Engineer: The target is a phage gp6-like head-tail connector protein: MAYTEETVLGIVKARLNRLAFDTSLDDYLGKRIEAADAELARIGIKLIAGNVDDEVLLADYVVWRYQNRDKNTGMPEWLRRARRERWLKERVQNDT

The starting binder is an antibody Fv: VH: QVQLVQSGAEVKKPGASVKVSCKASGYTFTPSSMHWVRQAPGQGLEWMGEIYLRRGKTNYNEKFNTRVTMTRDTSTSTVYMELSSLRSEDTAVYYCVLIEYDPSLKLYAYWGQGTTVTVSS VL: DIQLTQSPSFLSASVGDRVTITCSASTSDDPFEWYQQKPGKAPKLLIYTYNKLQSGVPSRFSGSGSGTEFTLTISSLQPEDFATYYCHQLLITTATFGQGTKLEIK

The predicted pose of the binder on its target:
């Protein structure tokens, strides 16, 4: 996997005010994490497992998707910028 | 100030190859790539691919993947696009486009003047 | 598999009109650019990263949108604005243009 699932899930649950031992959404959030990782991979961003910034970005995606699951809303500006910054890092890596 | 100067117009027969050059001058800041974009008469813009200037890594549009080759010569700051097995539908103006971002995510796009390639029997 | 669909393909308008051109993407919230092209000339970048105005571009041009739908707006059309407009996305390994919108004088 391009991420550490336990770490990302932990960040997501913290952002959603869920205690670590509350596993009621773990399977669902795990699937959301997989979907977010696949979306980034589709556009060519290859996250680095164990990289804190990458795992925070992935968690932020999932939190946004979860909080807006009943709406067809676009990505907030701060998340679009964070993804674009990661996008630039990928392009830098491609030229090194 | 970045400037891109492309090689002159080409007339080719079907089945031949064409190699268009694009010479860059001026500063670059951050990772940059040279893109190639073509435009057939009366048609829209079509992205053909890109080549990273420092490493030479390429990404090609799948439509052209078997026929296009992009190279660069860092000593002369020149990028080349070669399109093989030419057909009449390859008749177009071919542009090089230098795209770069600075650390603040400001985008810079510099276009060459275009090179007309005509493929006719 | 990234696709951009512009609408309308042709637009006829008068000087002073407010003009809106839309671009629908097959992917959500990827960065958008808008280019202007006049006959016989290379395209010119107007808007980058969704809504950021390039240096030297008049403030009557603006970009907006989110999700899969983005717009270019010209608030008061000027004679020099009659051109073809393209939306564009640049991703890590690929890029694409919309099919273009030709803006003509009525």
């Amino acid at each position: 996997m391009a991420y550490t699932e336990e770490t990302v899930l932990g960040i997501v649950k913290a952002r959603l005010n869920r205690l670590a031992f509350d596993t009621s959404l773990d399977d669902y959030l795990g699937k959301r994490i997989e979907a977010a990782d696949a979306e980034l991979a589709r556009i060519g961003i290859k996250l680095i497992a164990g990289n804190v910034d990458d795992e925070v970005l992935l968690a932020d995606y999932v939190v946004w998707r979860y909080q807006n699951r009943d709406k067809n809303t676009g990505m907030p500006e701060w998340l679009r910028r964070a993804r674009r910054e990661r996008w630039l890092k990928e392009r830098v890596q491609n030229d090194t | 100030q970045v400037q891109l100067v492309q090689s002159g117009a080409e007339v080719k027969k079907p089945g031949a190859s064409v190699k268009v050059s694009c010479k860059a001058s001026g500063y670059t800041f951050t990772p940059s790539s040279m893109h190639w974009v073509r435009q057939a008469p009366g048609q829209g813009l079509e992205w053909m691919g890109e080549i990273y200037l420092r490493r030479g890594k390429t990404n090609y549009n799948e439509k052209f993947n078997t026929r296009v080759t992009m190279t660069r010569d860092t000593s002369t700051s020149t990028v080349y696009m070669e399109l093989s097995s030419l057909r009449s539908e390859d008749t177009a103006v071919y542009y090089c486009v230098l795209i770069e971002y600075d650390p603040s995510l400001k985008l810079y796009a510099y276009w060459g003047q275009g090179t007309t390639v005509t493929v006719s029997s | 598999d990234i696709q951009l669909t512009q609408s309308p393909s042709f637009l006829s308008a008068s000087v002073g009109d407010r003009v809106t051109i839309t671009c629908s993407a097959s992917t959500s919230d990827d960065p958008f650019e808008w280019y202007q092209q006049k006959p016989g000339k290379a395209p010119k970048l107007l808007i980058y990263t969704y809504n950021k105005l390039q240096s030297g571009v008049p403030s009557r041009f603006s970009g907006s949108g989110s999700g899969t739908e983005f717009t270019l707006t010209i608030s008061s059309l000027q004679p020099e604005d009659f051109a073809t407009y393209y939306c564009h996305q640049l991703l890590i390994t690929t890029a694409t243009f919309g099919q273009g919108t030709k803006l003509e004088i009525k």

Where do they meet?

Analyst: Mainly along the target's arginine-rich C-terminal helix and its tail. Binder residues carry H: or L: for the heavy or light chain, target residues have no prefix, and numbering is sequential along each chain. CDR-H2 holds R91, N94 and D95, CDR-H3 covers W87 and L88, and the light chain meets R80, R83, R84 and I43. All structures and outcomes here are computed predictions, and real binding may differ.

Engineer: How does binding shift, if at all, with H:R54K and L:L91F?

Analyst: It is predicted to shift upward. In CDR-H2, lysine keeps arginine's packing and backbone hydrogen bond with D95. In CDR-L3, leucine rests against I43, whereas phenylalanine only grazes I43, W87 and R91. These contacts don't explain the gain, and neither edit can be credited alone. This mutant becomes the working design.

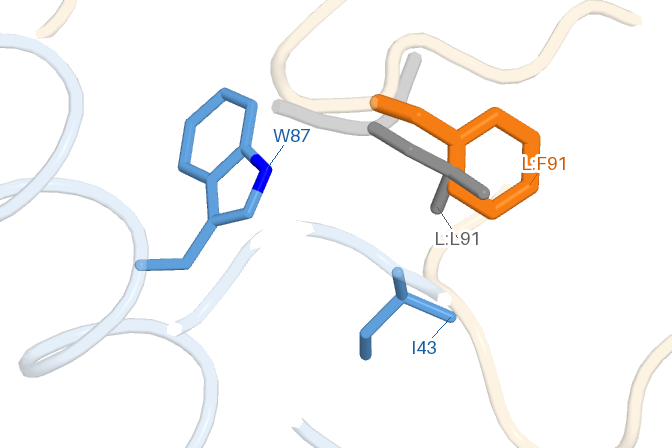
L:L91F beside I43 and W87, with the old side chain gray, the new one orange and target residues blue. Only one of the repeated predictions is pictured each time, with dashes for its possible hydrogen bonds; the discussion ignores those that don't recur across predictions.

Engineer: Would H:L105S help or hurt the interaction?

Analyst: Hurt, by the prediction. This CDR-H3 leucine lies against R84, E85 and L88, while serine hardly reaches R84 and L88. The small polar side chain probably leaves a nonpolar stretch of helix uncovered. Leucine stays.

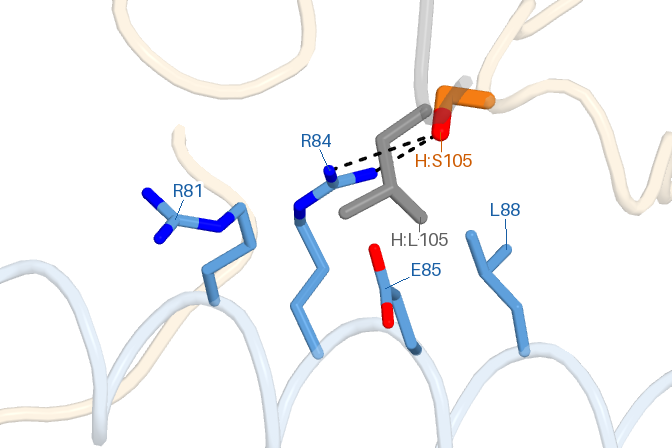
H:L105S with target residues R81, R84, E85 and L88.

Engineer: Is the L:P31M mutant expected to keep, gain or lose binding?

Analyst: It is likely to gain. Proline in CDR-L1 contacts R84, and methionine extends that contact to W87. Its long, flexible side chain plausibly fits between the arginine's stem and the indole ring. Next door, L:D30 gains a salt bridge with R80, although L:K52 loses one with E77. The edit joins the working design.

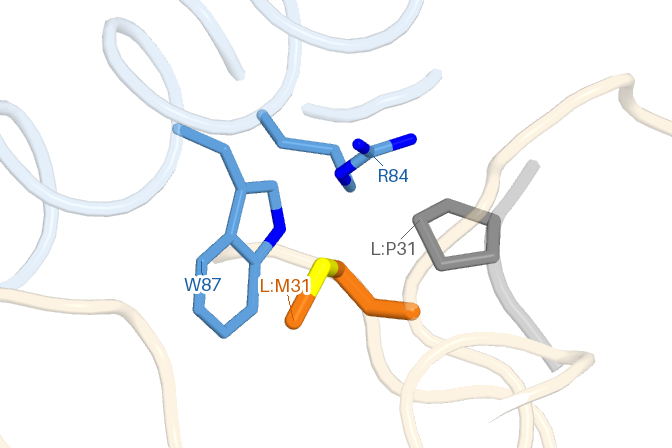
L:P31M with target residues R84 and W87.

Engineer: What happens to affinity with H:Y52L and H:R55K?

Analyst: Predicted affinity falls sharply. Leucine in CDR-H2 still touches N94 and D95, but gives up tyrosine's hydrogen bonds to R91 and N94 and its packing against R91. Lysine keeps most of arginine's contacts, trading a hydrogen bond to the Q93 backbone for one to the T96 backbone. Losing tyrosine seems the likelier cause, though the edits aren't separated. Neither is kept.

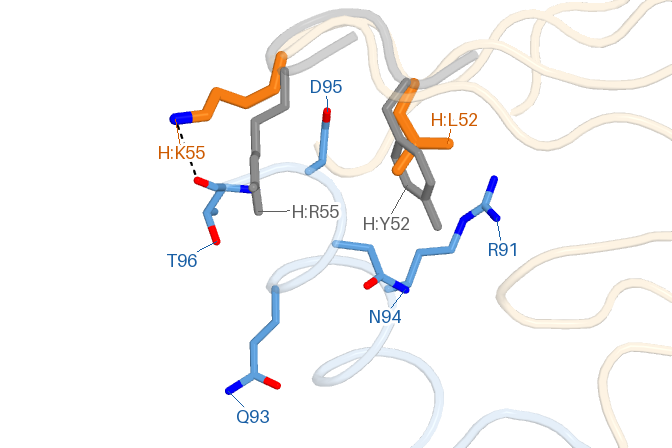
H:Y52L and H:R55K with target residues R91 and Q93 through T96.

Engineer: Which way does binding move with H:T30L and H:R55Y?

Analyst: Far downward, in the prediction. H:T30 in CDR-H1 only skirts the target, while H:R55 lies along D95 and T96 and bonds to the Q93 backbone. The mutant cannot be placed reliably, so its contacts are unknown. Removing a positive charge beside the acidic tail may contribute. The working design is unchanged.

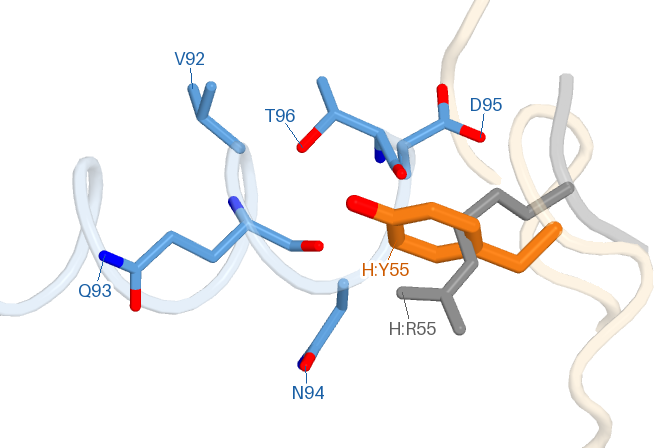
H:R55Y laid onto the earlier design's pose, with target residues V92 through T96.

Engineer: Would H:L53F with L:S28T help or hurt?

Analyst: They are expected to hurt. Either residue at H:53 in CDR-H2 merely brushes D95. Threonine in CDR-L1 turns serine's faint contact with R83 into hydrogen bonding, but H:P31 loses its packing against L88, R91 and V92. The bulkier phenylalanine may disturb neighbouring CDR-H1, though the pair leaves that unsettled. Both are dropped.

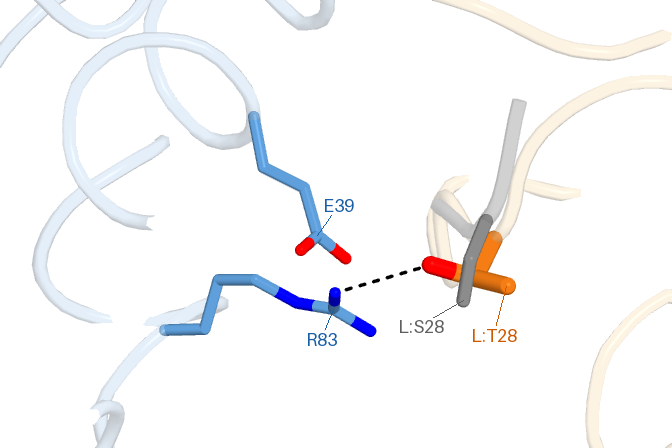
L:S28T with target residues E39 and R83.

Engineer: Does L:S28Y alone keep, gain or lose binding?

Analyst: It is predicted to lose binding. Serine sits at the fringe of I43 and R83, and tyrosine leans on E39 instead. That new contact doesn't account for the loss. Serine remains.

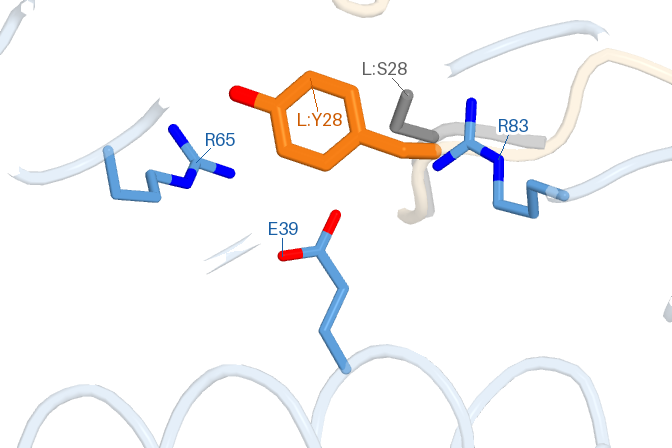
L:S28Y with target residues E39, R65 and R83.

Engineer: What do H:T30N and H:Y52T do to affinity?

Analyst: Computed affinity falls steeply, and no trustworthy arrangement of the complex emerges. H:T30 is peripheral, but threonine at H:52 is probably too short to replace tyrosine's bonds to R91 and N94. This echoes the mutant containing H:Y52L, although the earlier pair involving H:T30 also fares badly, so blame is uncertain. Neither edit is retained.

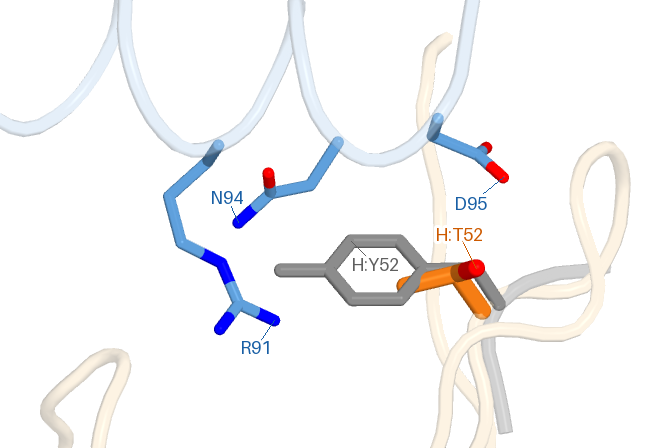
H:Y52T with target residues R91, N94 and D95.

Engineer: Does binding shift with H:D102N and L:D29N?

Analyst: It shifts upward in the model. Each edit swaps an acid for a neutral amide and keeps its contact: H:102 in CDR-H3 grazes L88, and L:29 in CDR-L1 rests on I43. Elsewhere, H:Y101 gains packing and a hydrogen bond with R91 as H:P31 and H:S33 release it, and H:L107 settles against W87. Removing the charges may let the loops seat differently. Both enter the working design.

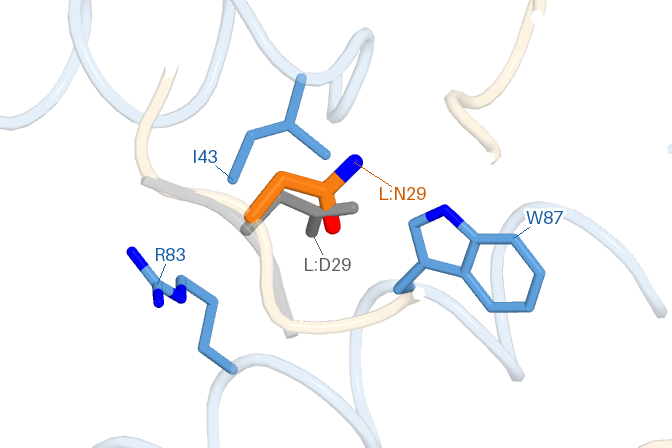
L:D29N with target residues I43, R83 and W87.

Engineer: Does H:Y101N help or hurt?

Analyst: The prediction is that it hurts. This CDR-H3 tyrosine spans W87, L88 and R91. Asparagine still touches and hydrogen-bonds to R91 but leaves W87 and L88, and H:L107 also loses W87. That suggests the ring's coverage matters beyond the hydrogen bond. Tyrosine stays.

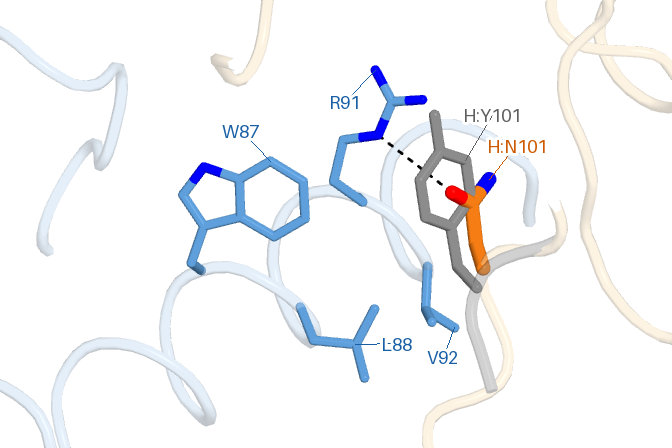
H:Y101N with target residues W87, L88, R91 and V92.

Engineer: Should H:E50Y keep, gain or lose binding?

Analyst: A large loss is expected. Glutamate in CDR-H2 forms a salt bridge with R91, which tyrosine scarcely contacts. Hydrogen bonds from H:Y52 and H:Y101 to R91 vanish too, as does the one from H:K57 to N94, though H:S33 regains its bond to R91. The acid appears to hold R91 in place for its neighbours, and it is retained.

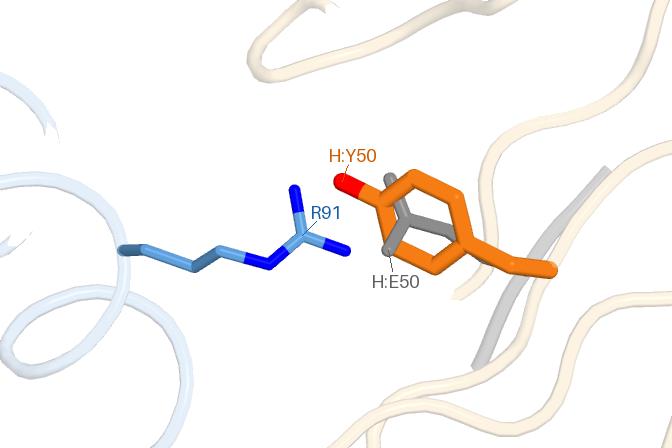
H:E50Y with target residue R91.

Engineer: What happens to affinity when H:L107R and L:Y50K are introduced?

Analyst: Modelled affinity falls. Arginine in CDR-H3 gives up leucine's contact with W87 and finds no stable partner. In CDR-L2, tyrosine hydrogen-bonds to E77 and lies against R80. Lysine makes a salt bridge with E77 but brings positive charge close to R80 and R84. Repulsion and lost packing could both contribute, and the pair is set aside.

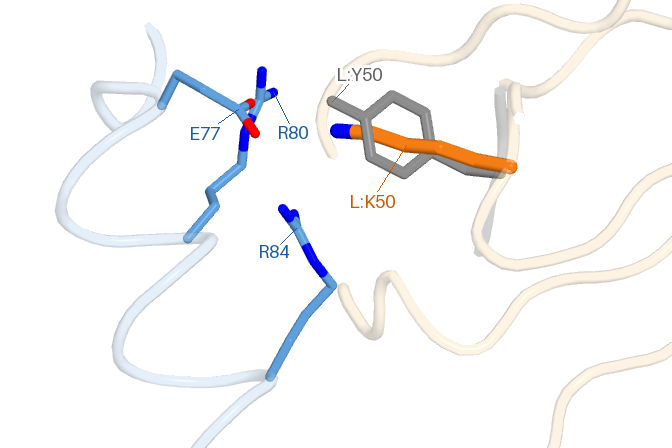
L:Y50K with target residues E77, R80 and R84.

Engineer: How does binding shift with L:T49E?

Analyst: Sharply downward, as predicted by the model. Threonine in CDR-L2 sits against R84, and glutamate keeps that contact while adding a salt bridge. However, H:L105 loses L88, H:L107 loses W87, and L:S28 loses a hydrogen bond to R83. R84 already pairs with L:D30, so another acid may crowd the site and displace the binder. Threonine stays.

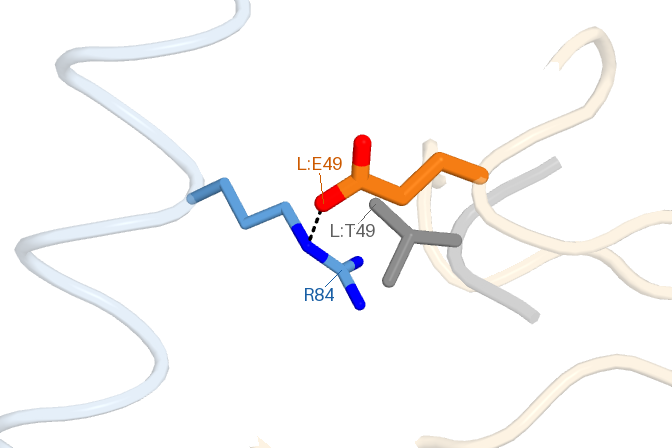
L:T49E with target residue R84.

Engineer: Would L:D30E with L:Y50T help or hurt?

Analyst: Hurt, according to the prediction. Glutamate preserves aspartate's salt bridges from CDR-L1 to R80, R83 and R84. Threonine makes no lasting contact where tyrosine engages E77 and R80, and the backbone bond from framework residue L:G65 to R80 disappears. The missing ring is a plausible cause, but the longer acid may share responsibility. Neither carries forward.

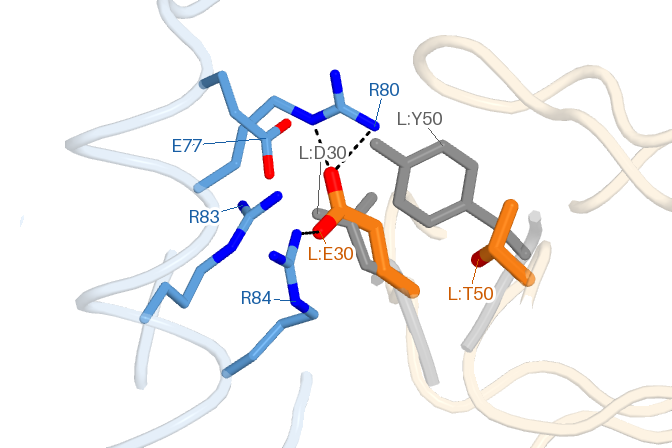
L:D30E and L:Y50T with target residues E77, R80, R83 and R84.

Engineer: Is binding kept, gained or lost with H:Y101W and L:Y50Q?

Analyst: Some is expected to be lost. Tryptophan still covers W87 and L88 but lacks tyrosine's packing and hydrogen bond with R91. Glutamine loses the bond to E77 and only skims R80. Each tyrosine seems to combine packing with a polar contact that its replacement misses, though their shares can't be separated. Both tyrosines remain.

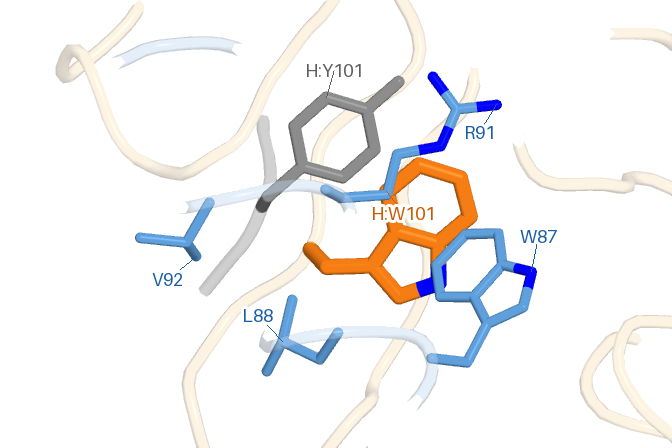
H:Y101W with target residues W87, L88, R91 and V92.

Engineer: What does H:K54N do to affinity?

Analyst: Predicted affinity holds about steady. Asparagine retains the packing and backbone hydrogen bond with D95 and adds a side-chain bond, with no evident benefit. Arginine, lysine and asparagine all make that backbone contact, so the side chain's identity may matter little. The working design keeps lysine.

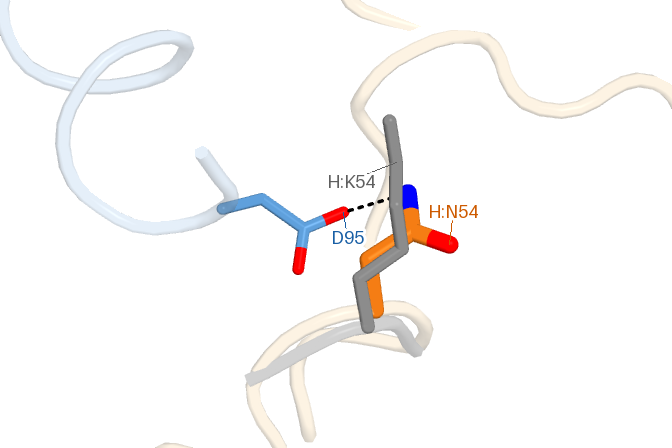
H:K54N with target residue D95.

Engineer: How does binding shift, if at all, with H:Y101S and H:L107Y?

Analyst: It is computed to shift downward. Serine only brushes L88, where tyrosine covers W87, L88 and R91. The new tyrosine at H:107 loses leucine's hold on W87, and H:L105 comes away from L88. A ring elsewhere in CDR-H3 apparently doesn't replace the one removed. Both edits are discarded.

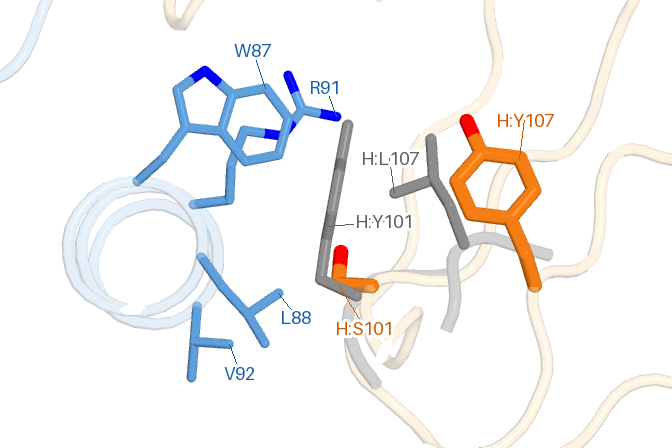
H:Y101S and H:L107Y with target residues W87, L88, R91 and V92.

Engineer: Which design is best overall?

Analyst: The working design carrying H:R54K, H:D102N, L:D29N, L:P31M and L:L91F. It is predicted to bind far better than the start, with a confidently modelled interface.

Its sequence is: VH: QVQLVQSGAEVKKPGASVKVSCKASGYTFTPSSMHWVRQAPGQGLEWMGEIYLKRGKTNYNEKFNTRVTMTRDTSTSTVYMELSSLRSEDTAVYYCVLIEYNPSLKLYAYWGQGTTVTVSS VL: DIQLTQSPSFLSASVGDRVTITCSASTSNDMFEWYQQKPGKAPKLLIYTYNKLQSGVPSRFSGSGSGTEFTLTISSLQPEDFATYYCHQLFITTATFGQGTKLEIK

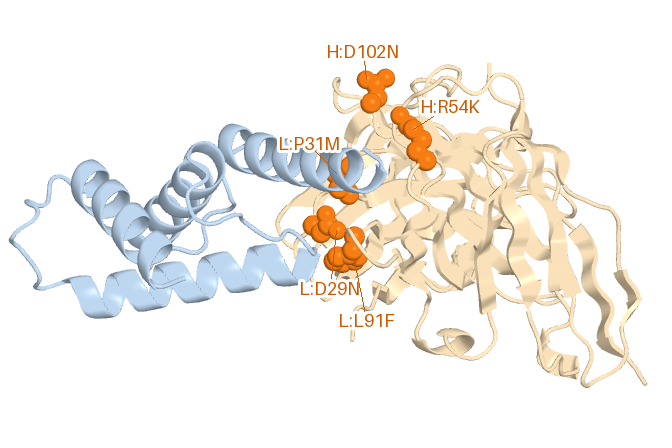
The final complex, with the target pale blue, the binder pale orange and side chains that differ from the start as orange spheres.

Engineer: What does this target want from a binder?

Analyst: Around R91, the predictions favor an acid at H:50 with tyrosines at H:52 and H:101 supplying both packing and hydrogen bonds. Across R84, W87 and L88, they favor nonpolar coverage from leucines at H:105 and H:107 and methionine at L:31. Aspartate at L:30 pairs with R80, R83 and R84, and tyrosine at L:50 links E77 and R80. At the edges, backbone hydrogen bonds join L:I92 to I43, and H:K54 and H:R55 to D95, with some freedom of side chain at H:54. The preferences at H:52, H:107, L:30 and L:50 rest on paired edits and are less certain.

The predictions argue against shrinking the side chains that cover the helix, enlarging L:S28, placing positive charge beside R80 and R84, or adding an acid at L:49. They favor preserving the packing on W87 and L88 and the network around R91 over gaining a new salt bridge at their expense.